User: How does this starting nanobody sit on its target, a bacterial response regulator or perhaps one domain of it?

Target: MTPKKVLIIDDEVDLVETIRFPLELEGFRVLAAYNGEEGLSQARNEHPDLILLDLMLPKLDGYKVCRLLKFDERYKHIPIFMLTAKTQEKDKILGKETGADEYFTKPFDIDELIAKIKSNLSI

Starting design: QLQLVESGGGLVQAGGSLRLSCTASGSTRYMGWFRQGPGKEREFVAVISVGSGSTYYVDSVKGRFTISRDNAKNTLYLQMNSLKSEDTAVYYCAAVVKEGGAYILYWGKGTRVTVSS

Structure prediction before any mutation:
């Protein structure tokens, strides 16, 4: 069975590794990118099954990454879950307007995140 | 603050074995090993869930390394067999703890493994 691939795009290295552990233990293959340009490149080249995307990224911000992927027929099918420290309703609305599939505020419950990922991927 | 103390590193010939240990000063949700070779970035090696005992390994060590844990001693192990020169690195113990609604990653200071050809 080929493991589902999750790409994490977040410039906080320790946070990425904190999410990686539980994801890999659940059988996911995890890829990481630490800025928007790297994230976009990996999303296009590595064919992830789902993307966890931080809004506040160096080089190319998360809203732009999401828009570039969702407005491209080749990649718009990839689910994108936004992760952010922003808690305002306006930030959730903006995320949805760029095409994001889900929105989680930091700090988040990793068990809830994994459950939502599995549900989205029908596993 | 969680404390992680590694031991068991050393010099070993290629094909040999070593066993690394890491003792945690408190409860953890996940524990794992990372390594940093000369001139390289730190890379993931293996992880274990404290609760379920589930494990995961990077492909390059699969079948050669075994991660395990002694719950009574709160001690993490990495059994390294069939060692290769590319396994030469400082090995870091890492742990994830849930504190106050957040997940916090703690690092040990590392233990050096040198594999001579």
């Amino acid at each position: 069975m080929t493991p589902k691939k999750v790409l994490i795009i977040d410039d906080e290295v320790d946070l990425v590794e904190t999410i990686r552990f539980p994801l890999e233990l659940e059988g996911f293959r995890v890829l990481a990118a630490y800025n928007g340009e790297e994230g976009l490149s990996q999303a296009r080249n590595e064919h992830p099954d789902l993307i966890l995307l931080d809004l506040m990224l160096p080089k190319l911000d998360g809203y732009k990454v999401c828009r570039l992927l969702k407005f491209d027929e080749r990649y718009k099918h990839i689910p994108i879950f936004m992760l952010t420290a922003k808690t305002q309703e306006k930030d959730k609305i903006l995320g949805k307007e760029t095409g994001a599939d889900e929105y989680f505020t930091k700090p988040f419950d990793i068990d809830e995140l994994i459950a939502k990922i599995k549900s989205n991927l029908s596993i | 603050q969680l404390q992680l103390v590694e031991s068991g590193g050393g010099l070993v010939q290629a094909g040999g074995s070593l066993r690394l240990s890491c003792t945690a000063s408190g409860s953890t949700r996940y524990m794992g090993w990372f390594r940093q070779g000369p001139g390289k970035e730190r890379e993931f090696v293996a992880v274990i869930s404290v609760g379920s005992g589930s494990t995961y390994y990077v492909d390059s060590v699969k079948g050669r390394f075994t991660i395990s844990r002694d719950n009574a001693k709160n001690t993490l192990y990495l059994q390294m067999n069939s060692l290769k020169s590319e396994d030469t690195a400082v090995y870091y113990c890492a742990a994830v703890v849930k504190e106050g609604g957040a997940y916090i990653l703690y690092w040990g200071k590392g233990t050096r493994v040198t594999v001579s050809s």

Model: It covers a mostly helical patch centred on target Phe21, which binder Tyr30, Phe34, Phe44, Val47 and Val96 surround. Tyr30 and Val47 also reach target Leu25. Among the polar contacts, binder Arg29 and Lys98 form salt bridges with target Asp111 and Asp109 respectively, and binder Trp107 hydrogen-bonds to target Asp14. Numbering runs sequentially along each chain, without an antibody scheme. All structures and outcomes here are computed predictions, untested by experiment.

User: What does the binder mutation Y56Q do?

Model: Tyr56 lies against target Glu24. Replacing it is predicted to strengthen binding greatly, so this becomes the running best. Gln56 keeps that contact, while binder Phe44 leaves target Phe21 and binder Lys98 loses its bridge to target Asp109. A flexible amide may suit this acidic spot better than a bulky ring, though the contacts alone don't explain so large a gain.

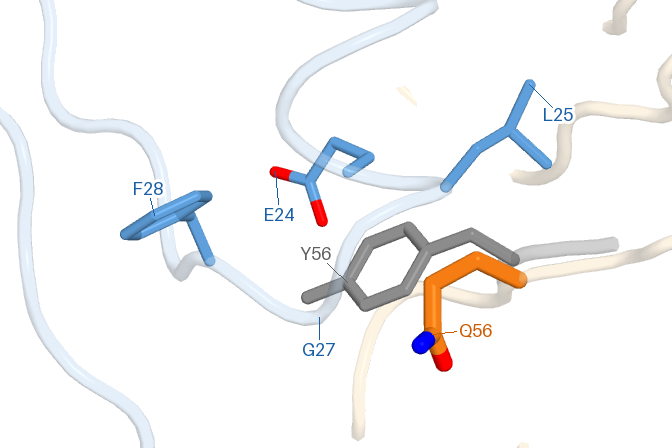
Y56Q, with the old side chain gray, the new one orange, and target Glu24, Leu25, Gly27 and Phe28 blue. Here and below, any dashes link polar atoms that lie close in one sampled model; the text counts only contacts that most of the models share.

User: What about Y30R with Y103N?

Model: In the running best, Tyr30 covers target Phe21, Pro22 and Leu25, while Tyr103 meets target Thr18 and Ile110 and hydrogen-bonds to Asp111. The pair ranks far worse and is dropped. No reliable binding arrangement emerges. Trading both rings for polar groups probably removes too much nonpolar surface.

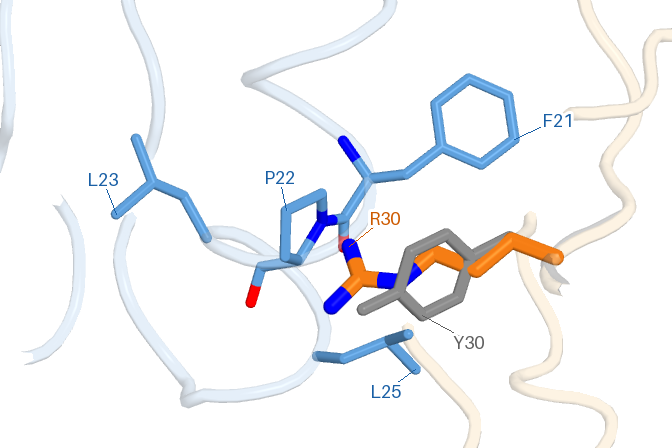
Y30R laid onto the earlier pose, near target Phe21, Pro22 and Leu25.

User: And S49D with V96I?

Model: Ser49 grazes target Leu25, and Val96 rests on target Thr18 and Phe21. Computed binding goes up, and both mutations are carried forward. The new residues have the same partners. Isoleucine's extra carbon may fill the space more snugly, but this trial cannot divide the credit.

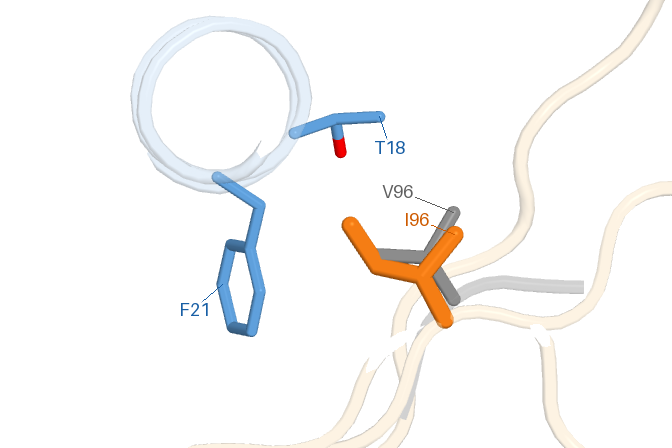
V96I beside target Thr18 and Phe21.

User: How do Y30F and A94V fare?

Model: Tyr30 spans target Phe21, Pro22 and Leu25, while Ala94 only brushes Phe21. The combination is predicted to destabilize the complex severely and is discarded. Val94 now presses on target Phe21, but binder Phe30 and Leu105 lose contact with that ring. The branched valine may crowd a pocket that already fits, although the missing hydroxyl could also matter.

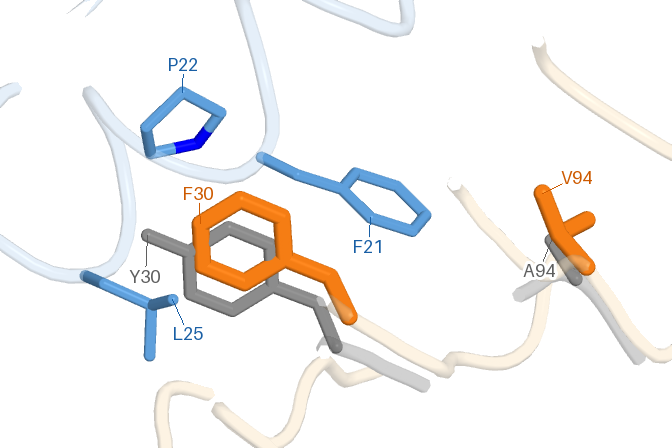
Y30F and A94V with target Phe21, Pro22 and Leu25.

User: What if Y30F comes with Y103W?

Model: Tyr30 has those same partners, and Tyr103 touches target Thr18 and Ile110 while hydrogen-bonding to Asp111. This variant ranks worse, so both tyrosines stay. Phe30 keeps its contacts this time. Trp103 reaches the same target residues without the hydrogen bond, and binder Lys98 loses a salt bridge to target Asp111. The larger ring possibly disturbs that polar arrangement.

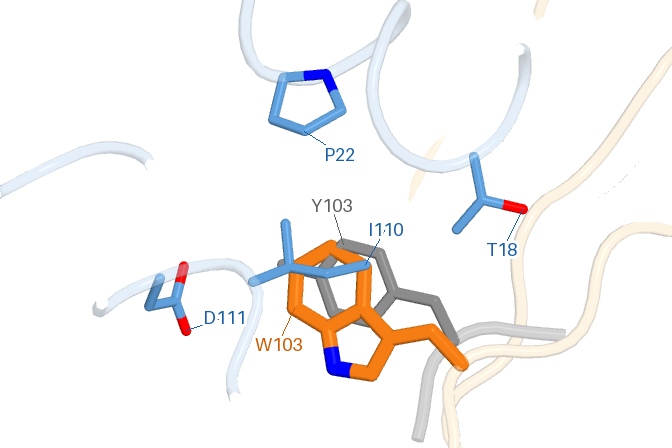
Y103W among target Thr18, Pro22, Ile110 and Asp111.

User: What happens with D49N?

Model: Asp49 makes only glancing contact with target Leu25. Computed binding goes down, and aspartate is retained. Asn49 is just as peripheral, while binder Leu105 slips off target Phe21. Because aspartate and asparagine are nearly the same shape, charge or hydrogen bonding may matter, but no direct contact shows how.

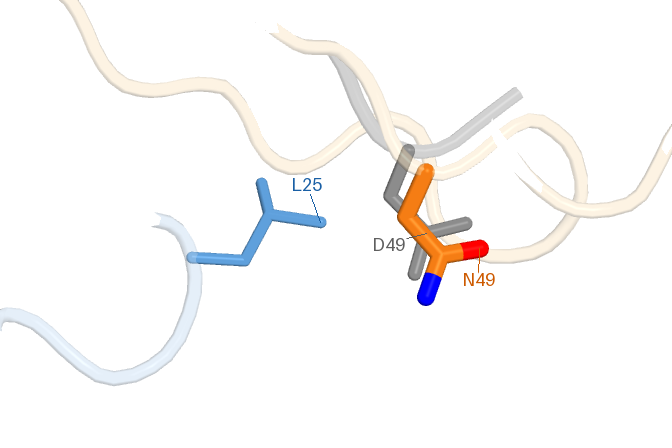
D49N next to target Leu25.

User: How about V47W and Q56K?

Model: Val47 sits against target Phe21 and Leu25, and Gln56 against target Glu24. Together the mutations are predicted to weaken binding sharply, leaving the running best unchanged. Trp47 keeps only Phe21, and Lys56 touches Glu24 without forming a salt bridge. Binder Phe34 and Phe44 both lose target Arg20, which suggests that the large indole props this side of the interface open.

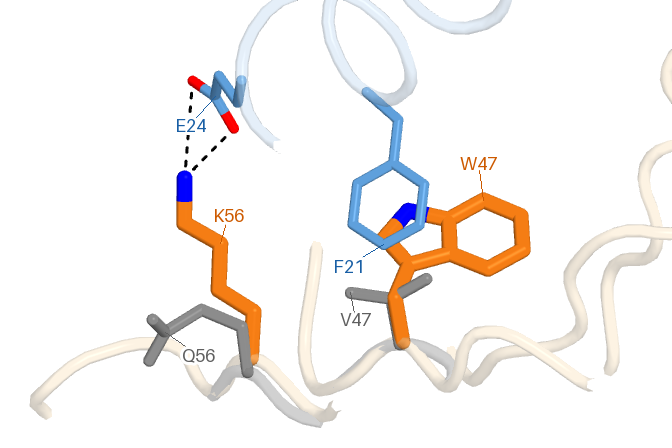
V47W and Q56K near target Phe21 and Glu24, with the old binder laid onto the new pose.

User: What does K98Y do?

Model: Lys98 forms a salt bridge with target Asp111. The mutation is predicted to destabilize the complex and is set aside. Tyr98 finds no lasting partner, and some packing elsewhere disappears, including binder Leu105 on target Phe21. The likely cost is the loss of a positive charge beside an acidic patch.

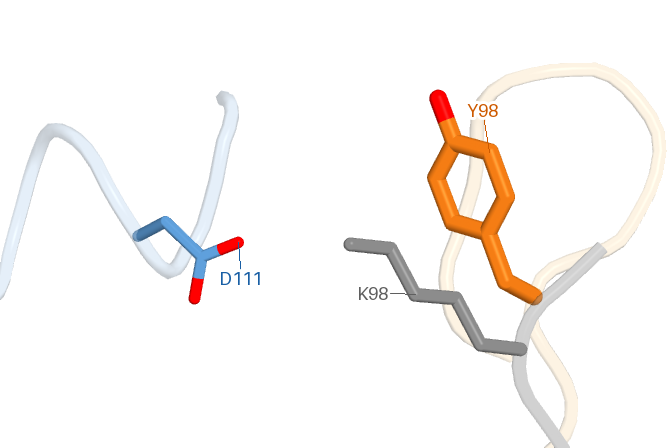
K98Y with target Asp111.

User: And Q56Y with G100S?

Model: Gln56 contacts target Glu24, whereas Gly100 has no consistent contact. Computed binding falls steeply, and neither mutation is kept. Tyr56 still meets Glu24 and Ser100 stays unengaged, but binder Tyr30 loses target Phe21 as binder Phe44 moves onto it. Tyr56 is the likelier cause, since this reverses the isolated gain from Y56Q.

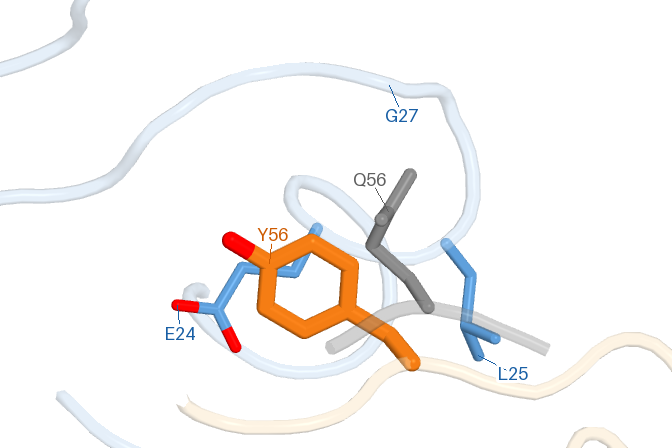
Q56Y alongside target Glu24, Leu25 and Gly27.

User: What comes of Y30W with Y103F?

Model: Tyr30 lies across target Phe21, Pro22 and Leu25; Tyr103 contacts target Thr18 and Ile110 and hydrogen-bonds to Asp111. The pair is predicted to stabilize the complex and joins the running best. Trp30 keeps the same partners, while Phe103 retains only Ile110. The broader indole may cover the nonpolar patch more fully, though neither mutation is tested alone. The hydrogen bond from position 103 appears dispensable in this combination.

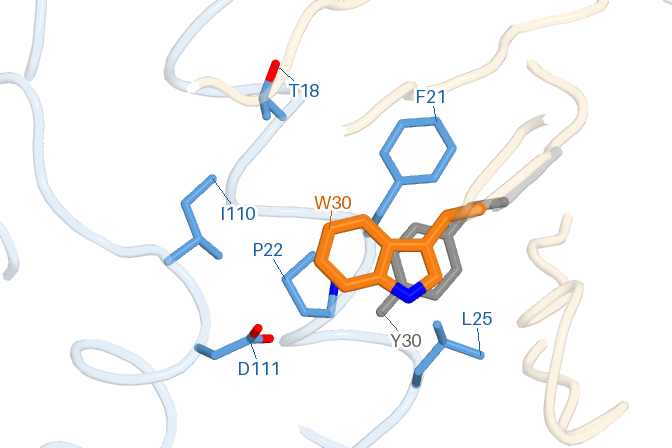
Y30W amid target Thr18, Phe21, Pro22, Leu25, Ile110 and Asp111.

User: How does S54T fare?

Model: Ser54 just skims target Leu25. The variant ranks about the same, so serine stays. Thr54 is equally marginal, and its added methyl probably finds little to rest against.

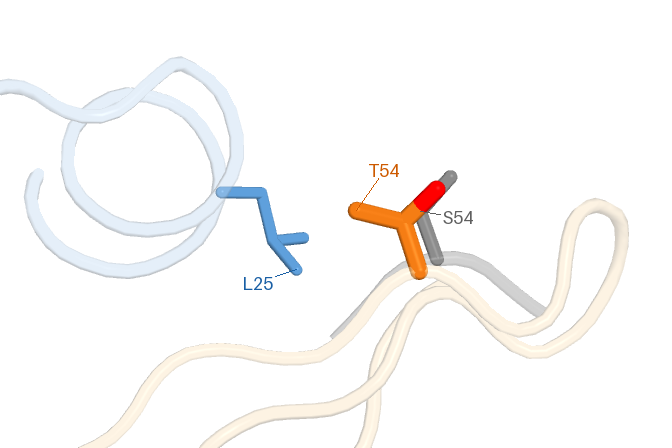
S54T near target Leu25.

User: What about A102Q?

Model: Ala102 has no regular partner on the target. Computed binding is essentially unchanged, and the mutation is not adopted. Gln102 does reach target Pro107, but such an outlying contact may only repay the cost of restraining a flexible side chain.

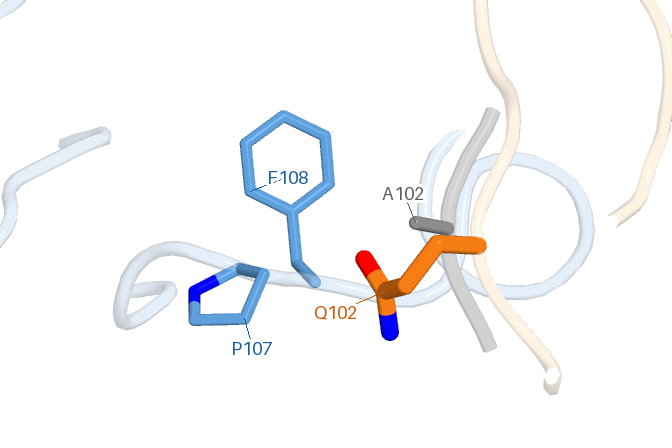
A102Q with target Pro107 and Phe108.

User: What do M31W and K98H do together?

Model: Met31 hardly reaches target Phe21, and Lys98 pairs with target Asp111. The result ranks far worse and is dropped. Trp31 gains no real packing, while His98, shorter than lysine and mostly neutral, loses the salt bridge. That echoes K98Y, and the bulky tryptophan may also distort the binder's own packing.

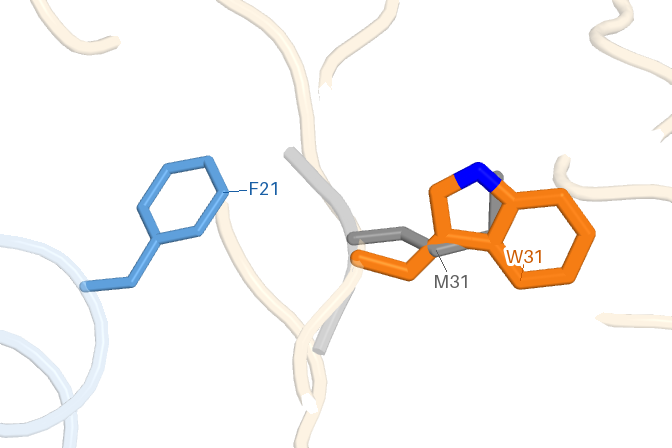
M31W beside target Phe21.

User: And G100P with A102Q?

Model: Neither Gly100 nor Ala102 holds a steady contact with the target. Predicted binding stays level, so the running best stands. Pro100 and Gln102 are likewise unengaged, and the contact with target Pro107 does not recur. This part of the binder's loop seems to contribute little directly.

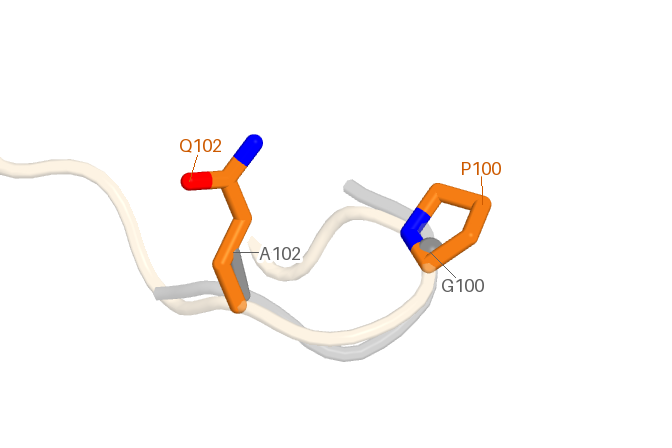
G100P and A102Q, with no target residue close enough to draw.

User: How about D49P and I96N?

Model: Asp49 now rests on target Leu25, and Ile96 on target Thr18 and Phe21. These mutations are predicted to weaken binding greatly and are rejected. The binder can no longer be placed with confidence. Asparagine would put a polar amide against the central ring, and proline could strain the backbone, so either may be responsible.

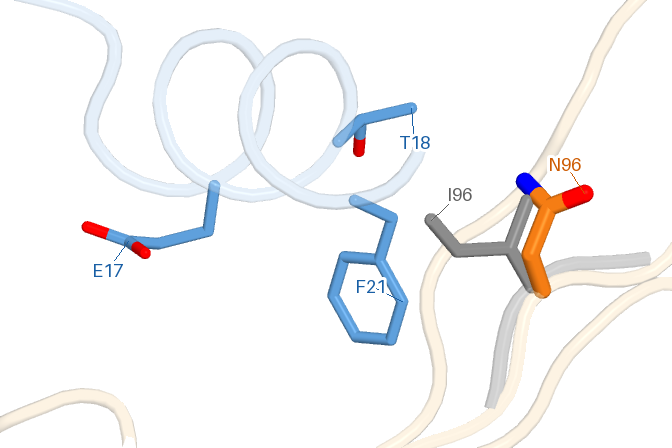
I96N laid onto the earlier pose, with target Glu17, Thr18 and Phe21.

User: What happens with W30R and G32W?

Model: Trp30 covers target Phe21, Pro22 and Leu25, while Gly32 scarcely meets Phe21. Computed binding goes down, and the pair is not kept. The binder shifts: Arg30 touches Phe21 and forms a salt bridge with target Glu24, and Trp32 meets target Glu17. Meanwhile, binder Arg29 loses target Asp111, and binder Phe34 loses target Arg20 and Phe21. The new contacts apparently fail to make up for those displaced.

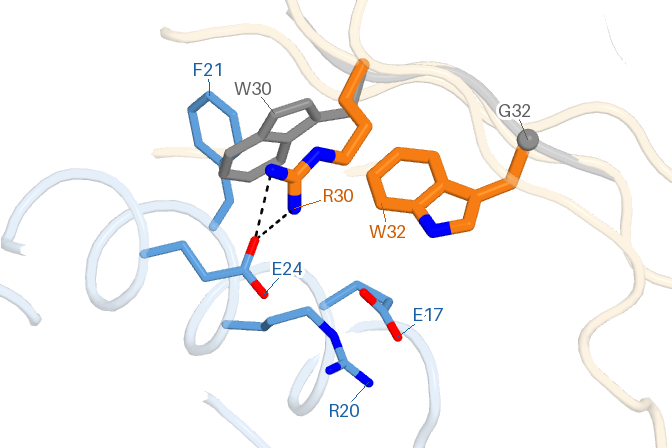
W30R and G32W near target Glu17, Arg20, Phe21 and Glu24, with the old binder laid onto the new pose.

User: What about W30Y with Q56Y?

Model: Trp30 sits on target Phe21, Pro22 and Leu25, and Gln56 on target Glu24. This trial ranks far worse, so both residues remain. Tyr30 misses Phe21, and Tyr56 still touches Glu24. As in the other Tyr56 designs, binder Phe44 lies on target Phe21 and binder Lys98 pairs with target Asp109, hinting that this tyrosine encourages a less favorable seating.

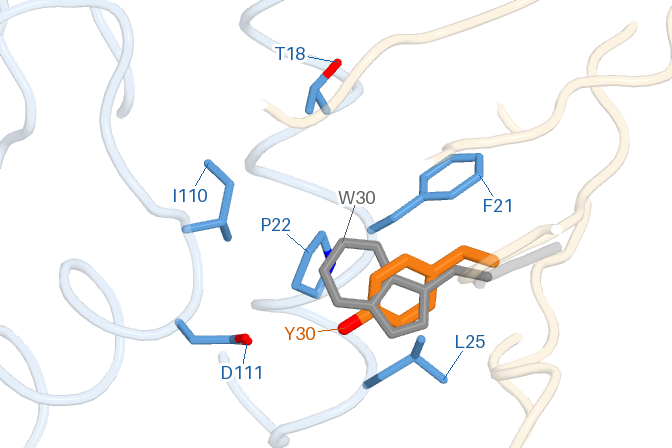
W30Y amid target Thr18, Phe21, Pro22, Leu25, Ile110 and Asp111.

User: How do G32P and L105F fare?

Model: Gly32 is at the fringe of target Phe21, and Leu105 contacts target Asp14 and Phe21. The pair is predicted to destabilize the complex strongly and is discarded. The modelled arrangement is too uncertain to assign contacts. Proline may disrupt the binder's strand, while a rigid phenyl ring may not fit where leucine does.

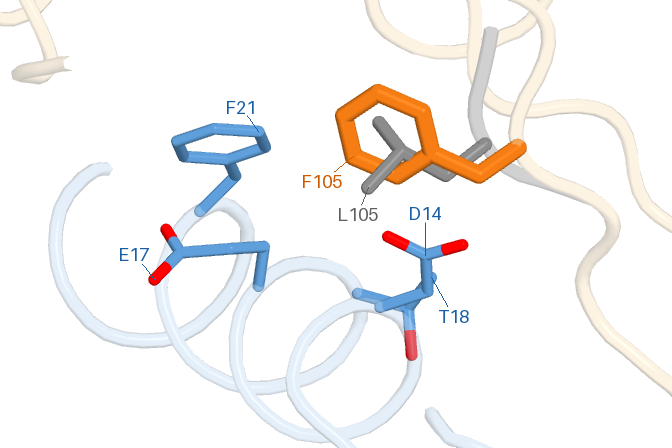
L105F with target Asp14, Glu17, Thr18 and Phe21.

User: And V47F with I48Y?

Model: Val47 nestles against target Phe21 and Leu25, and Ile48 lightly brushes Leu25. Computed binding drops sharply, and neither mutation is carried forward. No dependable pose is found. Overcrowding is plausible, as with V47W, although neither aromatic replacement at position 47 is tested alone.

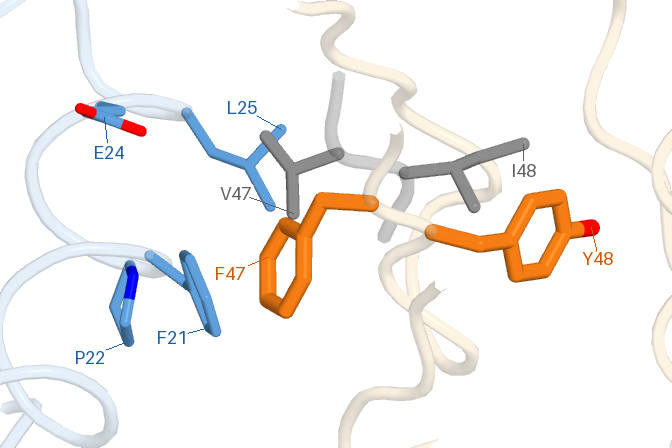
V47F and I48Y near target Phe21, Pro22, Glu24 and Leu25.

User: Which design is best overall?

Model: The one carrying Y30W, S49D, Y56Q, V96I and Y103F. It ranks far better than the start, and its interface is predicted with confidence.

Final design: QLQLVESGGGLVQAGGSLRLSCTASGSTRWMGWFRQGPGKEREFVAVIDVGSGSTQYVDSVKGRFTISRDNAKNTLYLQMNSLKSEDTAVYYCAAIVKEGGAFILYWGKGTRVTVSS

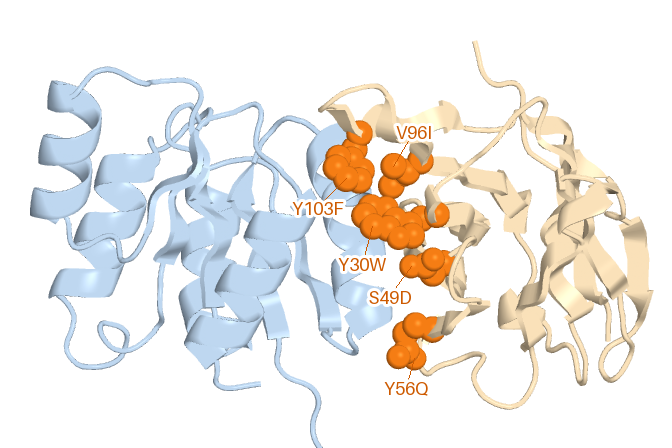
The final complex, with the target pale blue, the binder pale orange, and side chains that differ from the start as orange spheres.

User: What does this target want from a binder?

Model: The predictions favor a fitted nonpolar pocket around target Phe21, extending over Pro22 and Leu25. The binder builds it from aromatic Trp30 and Phe34 and aliphatic Val47, Ile96 and Leu105. On the flanks, binder Phe44 covers target Arg20 and Glu24, and binder Phe103 covers target Ile110.

Around that core, they favor positive side chains at binder positions 29 and 98 for target Asp111, and a hydrogen bond from binder Trp107 to target Asp14. Single mutations give the clearest preferences in the binder: glutamine over tyrosine at 56, aspartate over asparagine at 49, and lysine over tyrosine at 98. Positions 54, 100 and 102 seem to offer little.

The predictions argue against polar replacements at binder positions 30, 96 and 103, extra bulk at 31, 32, 47, 48, 94 and 105, and proline at 32 or 49, though these warnings all come from paired mutations. They favor preserving the fit around target Phe21 over adding contacts that disturb it.